# A helical minibinder on the loops of Cps25L

The site on Cps25L, a protein from Bacillota, posed a problem of mixed chemistry. Its loops placed aromatic and aliphatic side chains among charged groups, amides and exposed backbone, so a binder had to cover nonpolar surface without stranding the polar atoms beside it. The starting point was a minibinder of 64 residues.

The target sequence, possibly a single domain of the protein: MDNQFFYEYTKIRRLKLWLINDHWIYINKYLKYLRKEEKYYKKSNWCYKLLEIYYARKKNILGSKLGFLIPPNSLGENVTLWHHGSIIINGDAQIGDGCILHGSNCIGNNGKDLGAPKLGNNVDVGFGVVIIGDIFIADNVKIAAGAVVTKSCYTQGATLVGVPAREIEFKG

The starting binder: SEQAALQLIAFYYRRRGFDSLEELREWAERAIREGRASRLMRIAYDYLTAHAGESDEEILSRLQ

In silico complex, binder last:
């Protein structure tokens, strides 16, 4: 389930968030519309095409408010989107299951080469991280806030830091 | 490197739901023929072509 942390809140806490019109309500609704759009995406039945258009529209209305532009079938299952603010993903990008996007993220091609980023499972994308180009990021990689990633990282569980991002060696 | 190619193969295999690594290789070959293959797709393709005589299990078992 996307944004599982929210559904672990008490019913009273969720009601309070609803009463104040909190942005968590809109972020979770955006994800629900995204998954509905994916269910009907490019099906041959014209009724499914209408449903695809309907949910794409509902998603995009919220997207304009949240700063989200996320194509269908770019995000894997069980993702976490923590904050509103820009999250912009190119249609050719592929992001694995269990990934966390903290917000203010751009994940896209470099405008020159074919291909867009491929992220494995459980990648932690810090706030303000930009990932650009035909590159691969291995499973369980953690990308520090504000990093600009332009090269592949094949080291599972690595930490990437800086502009341009580099894999760091932890001694602790 | 071999581990880089294997990670890309595993990524494409699980994300696109291919029935076999031969199906994945054919998909990449079509993309190459049509001029739409990325560099990462070529890396996966080249590895699979070089190891065409091996079973899917043999190839995937090398991933660490």
């Amino acid at each position: 389930m996307d944004n599982q942390f929210f559904y672990e809140y008490t019913k009273i806490r969720r009601l309070k968030l609803w009463l104040i019109n909190d942005h968590w309500i809109y972020i979770n609704k955006y994800l629900k519309y995204l998954r509905k759009e994916e269910k009907y995406y490019k099906k041959s039945n014209w009724c499914y095409k209408l449903l695809e258009i309907y949910y794409a529209r509902k998603k995009n209305i919220l997207g304009s408010k949240l700063g989200f532009l996320i194509p269908p079938n770019s995000l894997g299952e069980n993702v976490t989107l923590w904050h509103h603010g820009s999250i912009i993903i190119n249609g050719d990008a592929q992001i694995g299951d269990g990934c966390i996007l903290h917000g203010s993220n751009c994940i896209g091609n470099n405008g020159k080469d074919l291909g867009a980023p491929k992220l494995g499972n459980n990648v932690d994308v810090g706030f303000g991280v930009v990932i650009i180009g035909d590159i691969f990021i291995a499973d369980n990689v953690k990308i520090a806030a504000g990093a600009v990633v332009t090269k592949s990282c094949y080291t599972q569980g690595a930490t990437l830091v800086g502009v341009p991002a580099r894999e760091i060696e932890f001694k602790g | 490197s071999e581990q880089a190619a294997l990670q890309l193969i595993a990524f494409y295999y699980r994300r696109r739901g291919f029935d076999s690594l031969e199906e994945l290789r054919e998909w990449a070959e079509r993309a190459i023929r049509e001029g739409r293959a990325s560099r990462l797709m070529r890396i996966a393709y080249d590895y699979l072509t070089a190891h065409a005589g091996e079973s899917d299990e043999e190839i995937l078992s090398r991933l660490q």

Every structure and every change in binding described here came from computation, and none was measured in the laboratory.

In the starting model, binder helix 1 lay across the target's Gln94, Lys118, Phe136 and Tyr154, while helix 3 met Asp134, Ile135 and Phe136. Each trial was compared with the parent sequence, the best design up to that point. Throughout, residues numbered above 64 belong to the target and the rest to the binder.

## The contact faces of helices 1 and 3

The first trial put leucine in place of both Arg36 and Arg39, and alanine in place of Leu40. Carrying these replacements, the binder was predicted to bind less well than the parent sequence. Position 36 still only grazed the target's Leu114, and Leu39 lost a hydrogen bond to the Asp134 backbone. Leu40 had rested on Asp134, Ile135 and Phe136, whereas alanine met only Lys118. The lost nonpolar cover was a plausible cause, though no replacement was tested alone.

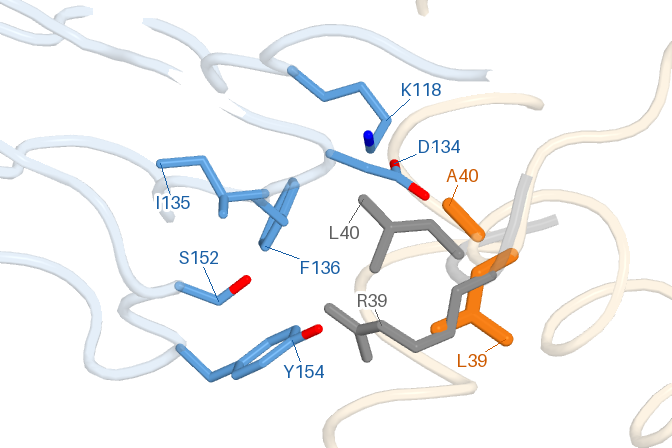
Alanine in place of Leu40 and leucine in place of Arg39 near Asp134, Ile135 and Phe136, with old side chains gray, new ones orange and target residues blue. Each close-up shows one of several predicted models, with close polar atoms joined by dashes; the text goes by what most predictions agree on, which may be fewer bonds.

The variant with glutamine in place of Phe11, asparagine in place of Arg14 and tyrosine in place of Ser38 showed sharply reduced predicted binding. It had no reliable placement on the target. In the parent sequence, Phe11 had lain against the target's Gln94, Lys118, Leu119, Gly120 and Phe136, Arg14 had paired with Asp139, and Ser38 had hardly made contact. A ring and a charge were removed together, and their effects could not be separated.

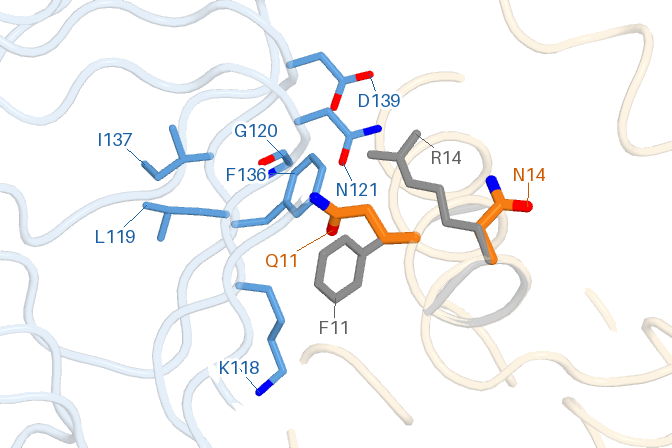
Glutamine in place of Phe11 and asparagine in place of Arg14, laid onto the earlier pose near Lys118, Phe136 and Asp139.

Assessed with glutamate in place of Phe11, threonine in place of Tyr12 and tyrosine in place of Arg39, the binder was expected to underperform the parent sequence by far. Its position was again uncertain. Tyr12 had leaned on the target's Lys118, and Arg39 had hydrogen-bonded with Asp134. A carboxylate is costly to bury where a phenyl ring has been, which may have contributed.

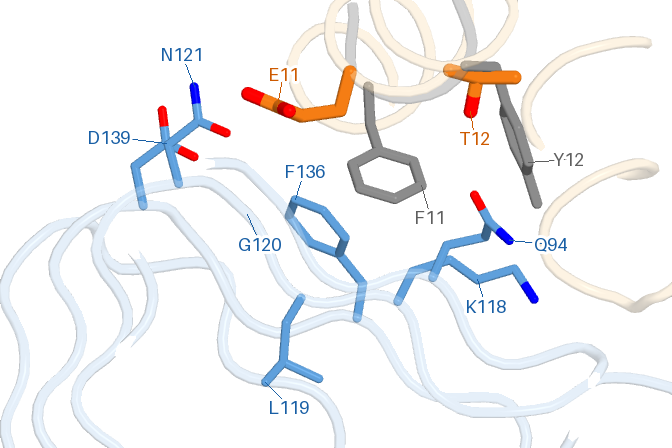
Glutamate in place of Phe11 and threonine in place of Tyr12, laid onto the earlier pose near Gln94, Lys118 and Phe136.

With phenylalanine in place of Leu8, tyrosine in place of Phe11 and glutamate in place of Arg36, predicted affinity moved steeply downward. No dependable complex emerged. Leu8 had sat against the target's Phe136 and Tyr154, while Arg36 had been peripheral. Enlarging both 8 and 11 might have crowded the surface around Phe136, but this trial could not single out a cause.

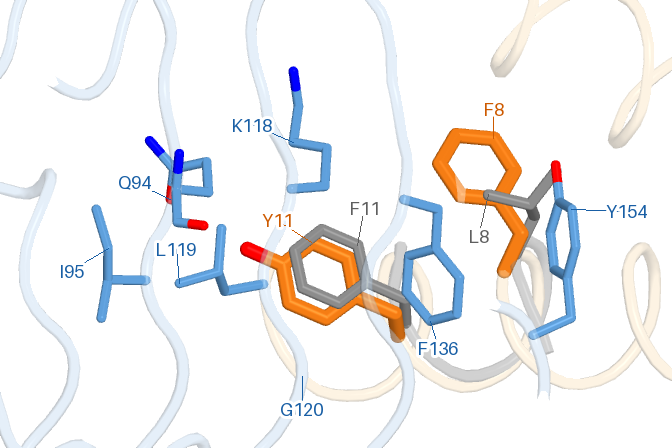
Tyrosine in place of Phe11 and phenylalanine in place of Leu8, near Lys118, Phe136 and Tyr154.

The variant with isoleucine in place of Leu8 was set against the parent sequence, and its modelled binding was superior. Isoleucine touched the same target rings, Phe136 and Tyr154. Elsewhere, Leu40 gained Lys118 and released Asp134, and the salt bridge from Arg14 to Asp139 disappeared. The contacts did not clearly explain the gain, although branching nearer the backbone may have seated the helix better. Ile8 was carried forward.

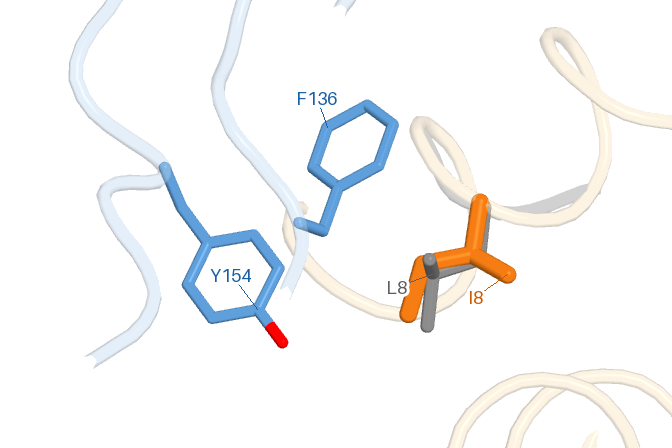
Isoleucine in place of Leu8, beside Phe136 and Tyr154.

## The loop before helix 3 and the polar end of helix 1

For arginine in place of Ser38, the computed outcome was strongly negative for binding. Serine had only brushed the target's Gly115 and Asp134. Arginine formed a salt bridge with Asp92, hydrogen-bonded to the Leu114 backbone and lay against Leu114 and Gly115. Gln7 and Arg39 also gained contacts, but Leu40 lost Ile135. The longer side chain may have won its new partners by displacing helix 3.

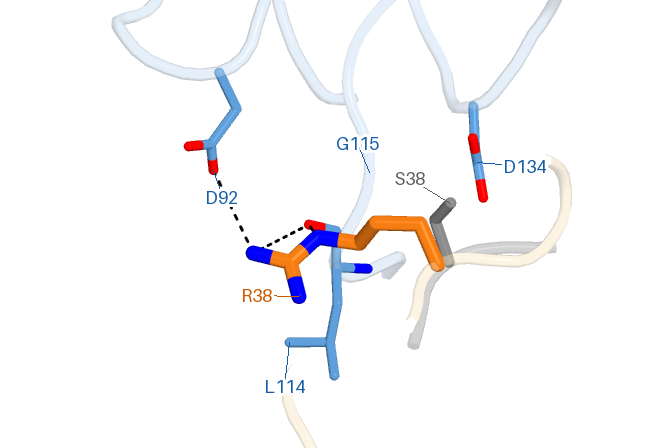
Arginine in place of Ser38, near Asp92, Leu114 and Gly115.

Carrying threonine in place of Arg15, the binder was impaired in predicted binding. In the parent sequence, Arg15 had hydrogen-bonded to the target's Gln94 and to the backbone of Asn73, Ser74 and Ile95. Threonine scarcely reached Gln94. Exposed carbonyls suit a guanidinium group, which donates hydrogen bonds in several directions from a long tether, and a short side chain apparently could not stand in for it.

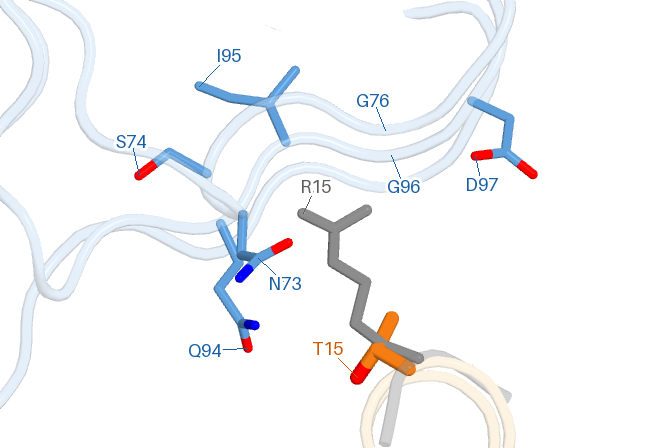
Threonine in place of Arg15, near Asn73, Ser74, Gln94 and Ile95.

The variant with tyrosine in place of Ser38 showed greatly reduced binding in the prediction. The ring settled on the target's Leu114 and Gly115, and Arg14 recovered its salt bridge with Asp139, yet Leu40 again left Ile135. That a charged and an aromatic replacement shared this loss suggested that bulk at 38 was the difficulty.

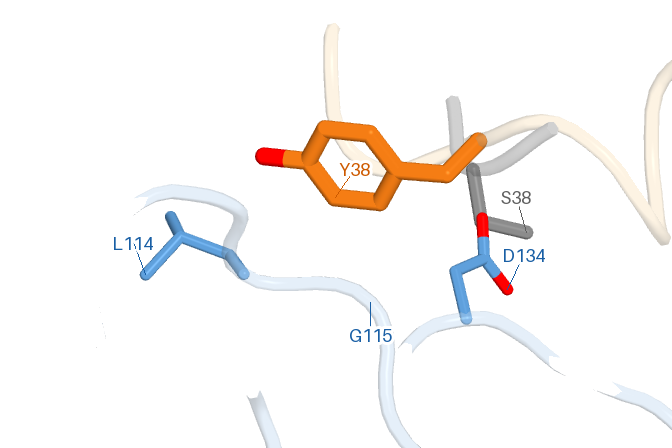
Tyrosine in place of Ser38, near Leu114, Gly115 and Asp134.

## Around the target's Phe136 and Tyr154

Assessed with phenylalanine in place of Ala4, the binder fell far short of the parent sequence in predicted binding. Alanine had touched only the target's Tyr154, whereas the ring also reached Phe136 and Ser152. Gln7 gained packing against Tyr154, but Ile8 lost it. The large side chain seemed to compete with Ile8 for the same surface.

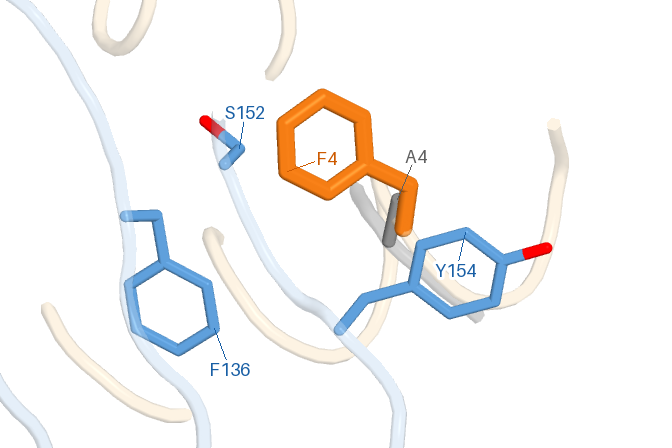
Phenylalanine in place of Ala4, near Phe136, Ser152 and Tyr154.

With tryptophan in place of Leu40, computed affinity dropped heavily. The indole kept leucine's target partners, Lys118, Ile135 and Phe136, added Asp134 and Tyr154, and hydrogen-bonded to Asp134. Gln7 and Arg14 picked up contacts too. However, Gln7 lost its hydrogen bond to the Tyr154 backbone, Ile8 came off Tyr154, and the Arg39 backbone lost its bond to Asp134. Tryptophan probably forced both helices to shift.

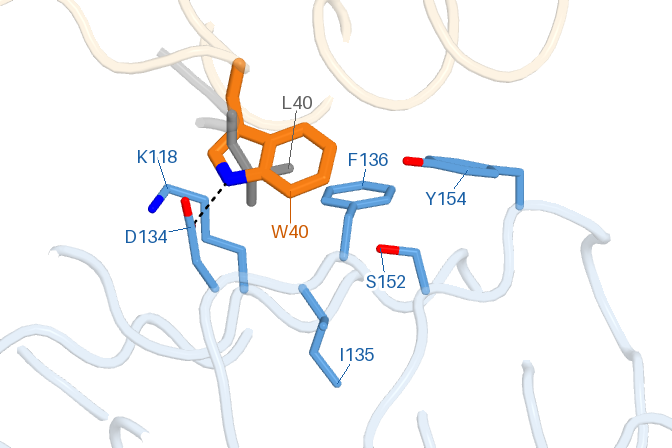
Tryptophan in place of Leu40, among Lys118, Asp134, Ile135, Phe136 and Tyr154.

When lysine in place of Gln7, proline in place of Ile8 and valine in place of Gly35 were set against the parent sequence, modelled binding was far inferior. The variant found no convincing orientation. Gln7 and Ile8 had both engaged the target's Phe136 and Tyr154, while Gly35 had skimmed Leu114. Proline within a helix removes a backbone hydrogen bond and was a natural suspect, though not an isolated one.

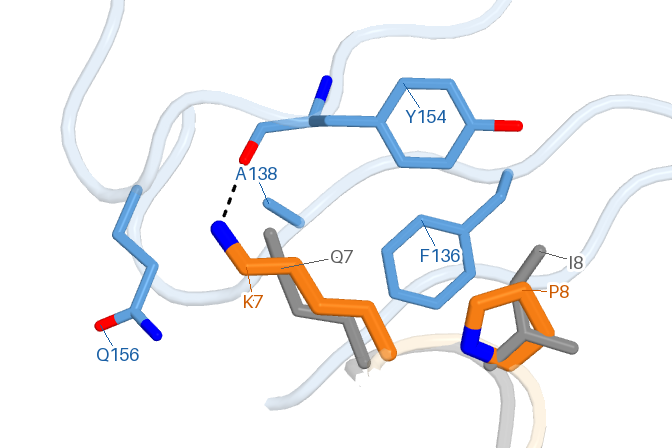
Lysine in place of Gln7 and proline in place of Ile8, near Phe136 and Tyr154.

For proline in place of Ala4, lysine in place of Arg39 and arginine in place of Ile43, the computed outcome was positive for binding. Pro4 kept the contact with the target's Tyr154; it was compact and lay near the start of the helix, where proline is more easily tolerated. Lys39 retained the hydrogen bond from its own backbone to Asp134 and lost the one to that residue's backbone, but packed against Asp134 and formed a salt bridge with Asp113. Arg43 hydrogen-bonded to Tyr154, where isoleucine had made no lasting contact. The new polar links plausibly helped, but the credit belonged to the set, and all three replacements entered the parent sequence.

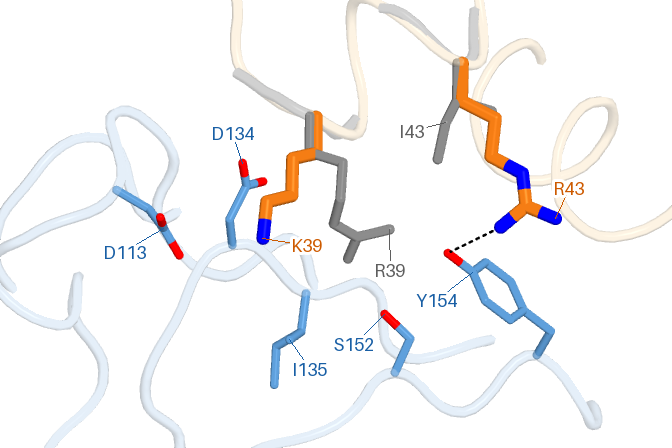
Lysine in place of Arg39 and arginine in place of Ile43, near Asp113, Asp134 and Tyr154.

## The rim beside the target's Gln94

Carrying phenylalanine in place of Arg16, the binder was essentially unchanged in predicted binding. Arg16 had lacked a stable partner on the target. The ring lay on Gln94, but Arg15 gave up its packing there and its hydrogen bond to the Ile95 backbone. Gain and loss may have cancelled, and the replacement was not kept.

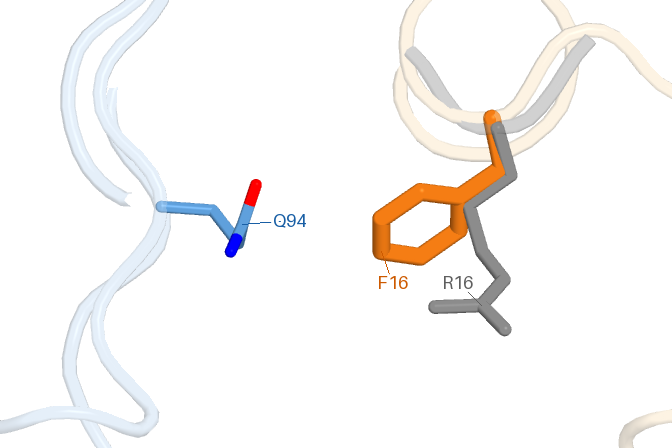
Phenylalanine in place of Arg16, beside Gln94.

The variant with lysine in place of Arg16 showed about the same modelled binding as the parent sequence. Neither side chain held on to the target, so exchanging one flexible cation for another presumably mattered little. Arg16 remained.

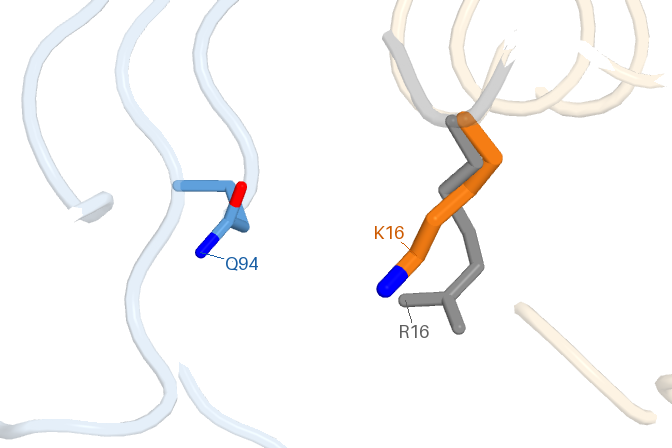
Lysine in place of Arg16, near Gln94.

## Along helix 1 and across to helix 3

Assessed with glutamate in place of Gln7, proline in place of Arg15 and glutamine in place of Arg43, the binder was predicted to underperform the parent sequence severely. It could not be placed with any assurance. All three original side chains had made hydrogen bonds, Gln7 and Arg43 to the target's Tyr154 and Arg15 to the loop backbone. Glutamate lacks glutamine's amide donor and proline could have distorted the helix, but their shares were unresolved.

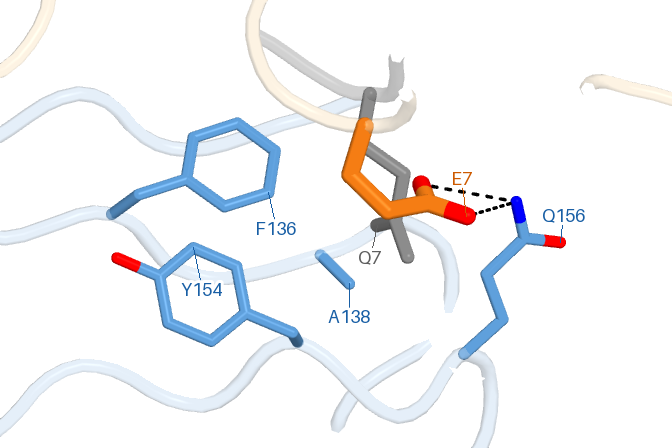
Glutamate in place of Gln7, near Phe136 and Tyr154.

With tyrosine in place of Phe11, histidine in place of Leu40 and tryptophan in place of Arg43, expected affinity moved far downward. His40 kept leucine's packing and added hydrogen bonds to the target's Lys118 and Tyr154. Trp43 lay on Tyr154 without arginine's hydrogen bond. Tyr11 lost Gln94, and Arg15 lost Asn73, Gln94 and Ile95. The new bonds apparently did not offset these losses.

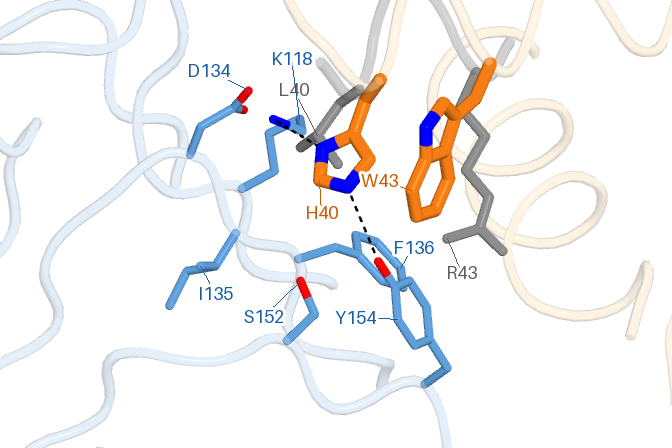
Histidine in place of Leu40 and tryptophan in place of Arg43, near Lys118, Phe136 and Tyr154.

Compared with the parent sequence, the variant with only tyrosine in place of Phe11 was much inferior in computed binding. The ring kept the target's Lys118 and Phe136 but exchanged Gln94 for Gly120. Tyr12 slipped off Lys118, and Arg15 lost its hydrogen bonds to the Asn73 and Ser74 backbone. One added hydroxyl thus seemed enough to unsettle the helix, and it might also have accounted for much of the decline in the earlier variants containing Tyr11.

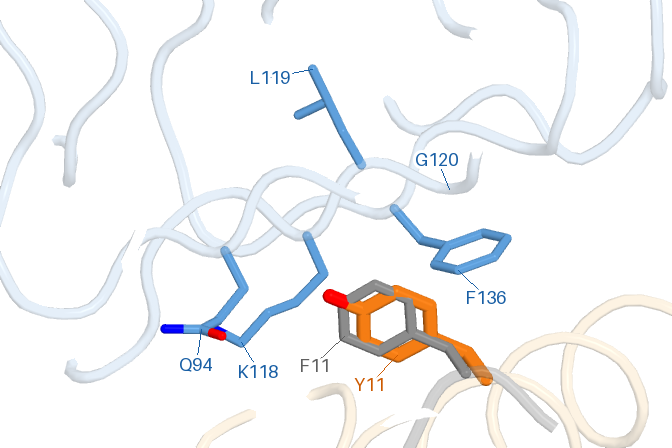
Tyrosine in place of Phe11, among Gln94, Lys118, Gly120 and Phe136.

For asparagine in place of Gln7, the computed outcome was negative for binding. Asparagine still touched the target's Phe136 but made no hydrogen bond to the Tyr154 backbone, and Arg43 also lost its bond to Tyr154. The amide was the same, so the missing methylene probably left it short of its partner.

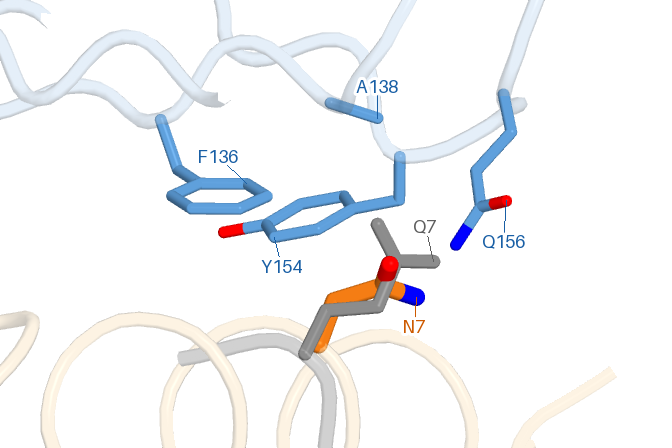
Asparagine in place of Gln7, near Phe136 and Tyr154.

## The interface as a whole

The best design carried isoleucine in place of Leu8, proline in place of Ala4, lysine in place of Arg39 and arginine in place of Ile43. It was predicted to bind far better than the starting design, and its interface was modelled with confidence.

Its sequence: SEQPALQIIAFYYRRRGFDSLEELREWAERAIREGRASKLMRRAYDYLTAHAGESDEEILSRLQ

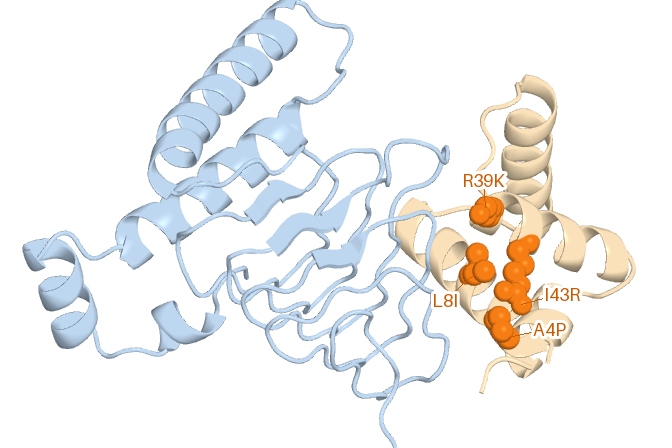
The final complex, with the target pale blue, the binder pale orange and the side chains that differ from the start shown as orange spheres.

The predictions favored a closely fitted nonpolar center around the target's Phe136. On the binder this meant phenylalanine at 11, isoleucine at 8 and leucine at 40, with Tyr12 against Lys118 and a compact residue at 4 beside Tyr154. Around that center they favored polar side chains with enough reach: glutamine at 7 for the Tyr154 backbone, and arginine at 15 for the backbone of Asn73, Ser74 and Ile95. Lysine at 39, facing Asp113, and arginine at 43, facing Tyr154, were supported only in combination with Pro4. Position 16 tolerated both replacements tried, and the salt bridge from Arg14 appeared dispensable.

The predictions disfavored bulk at 4, 38 and 40, polar groups at 11, and shorter side chains at 7 and 15. Variants with proline at 8 or 15 also fared poorly, though always alongside other replacements. Added contacts repeatedly failed to raise predicted binding when they came at the expense of the hold that Ile8 had on Tyr154 or Leu40 on Ile135.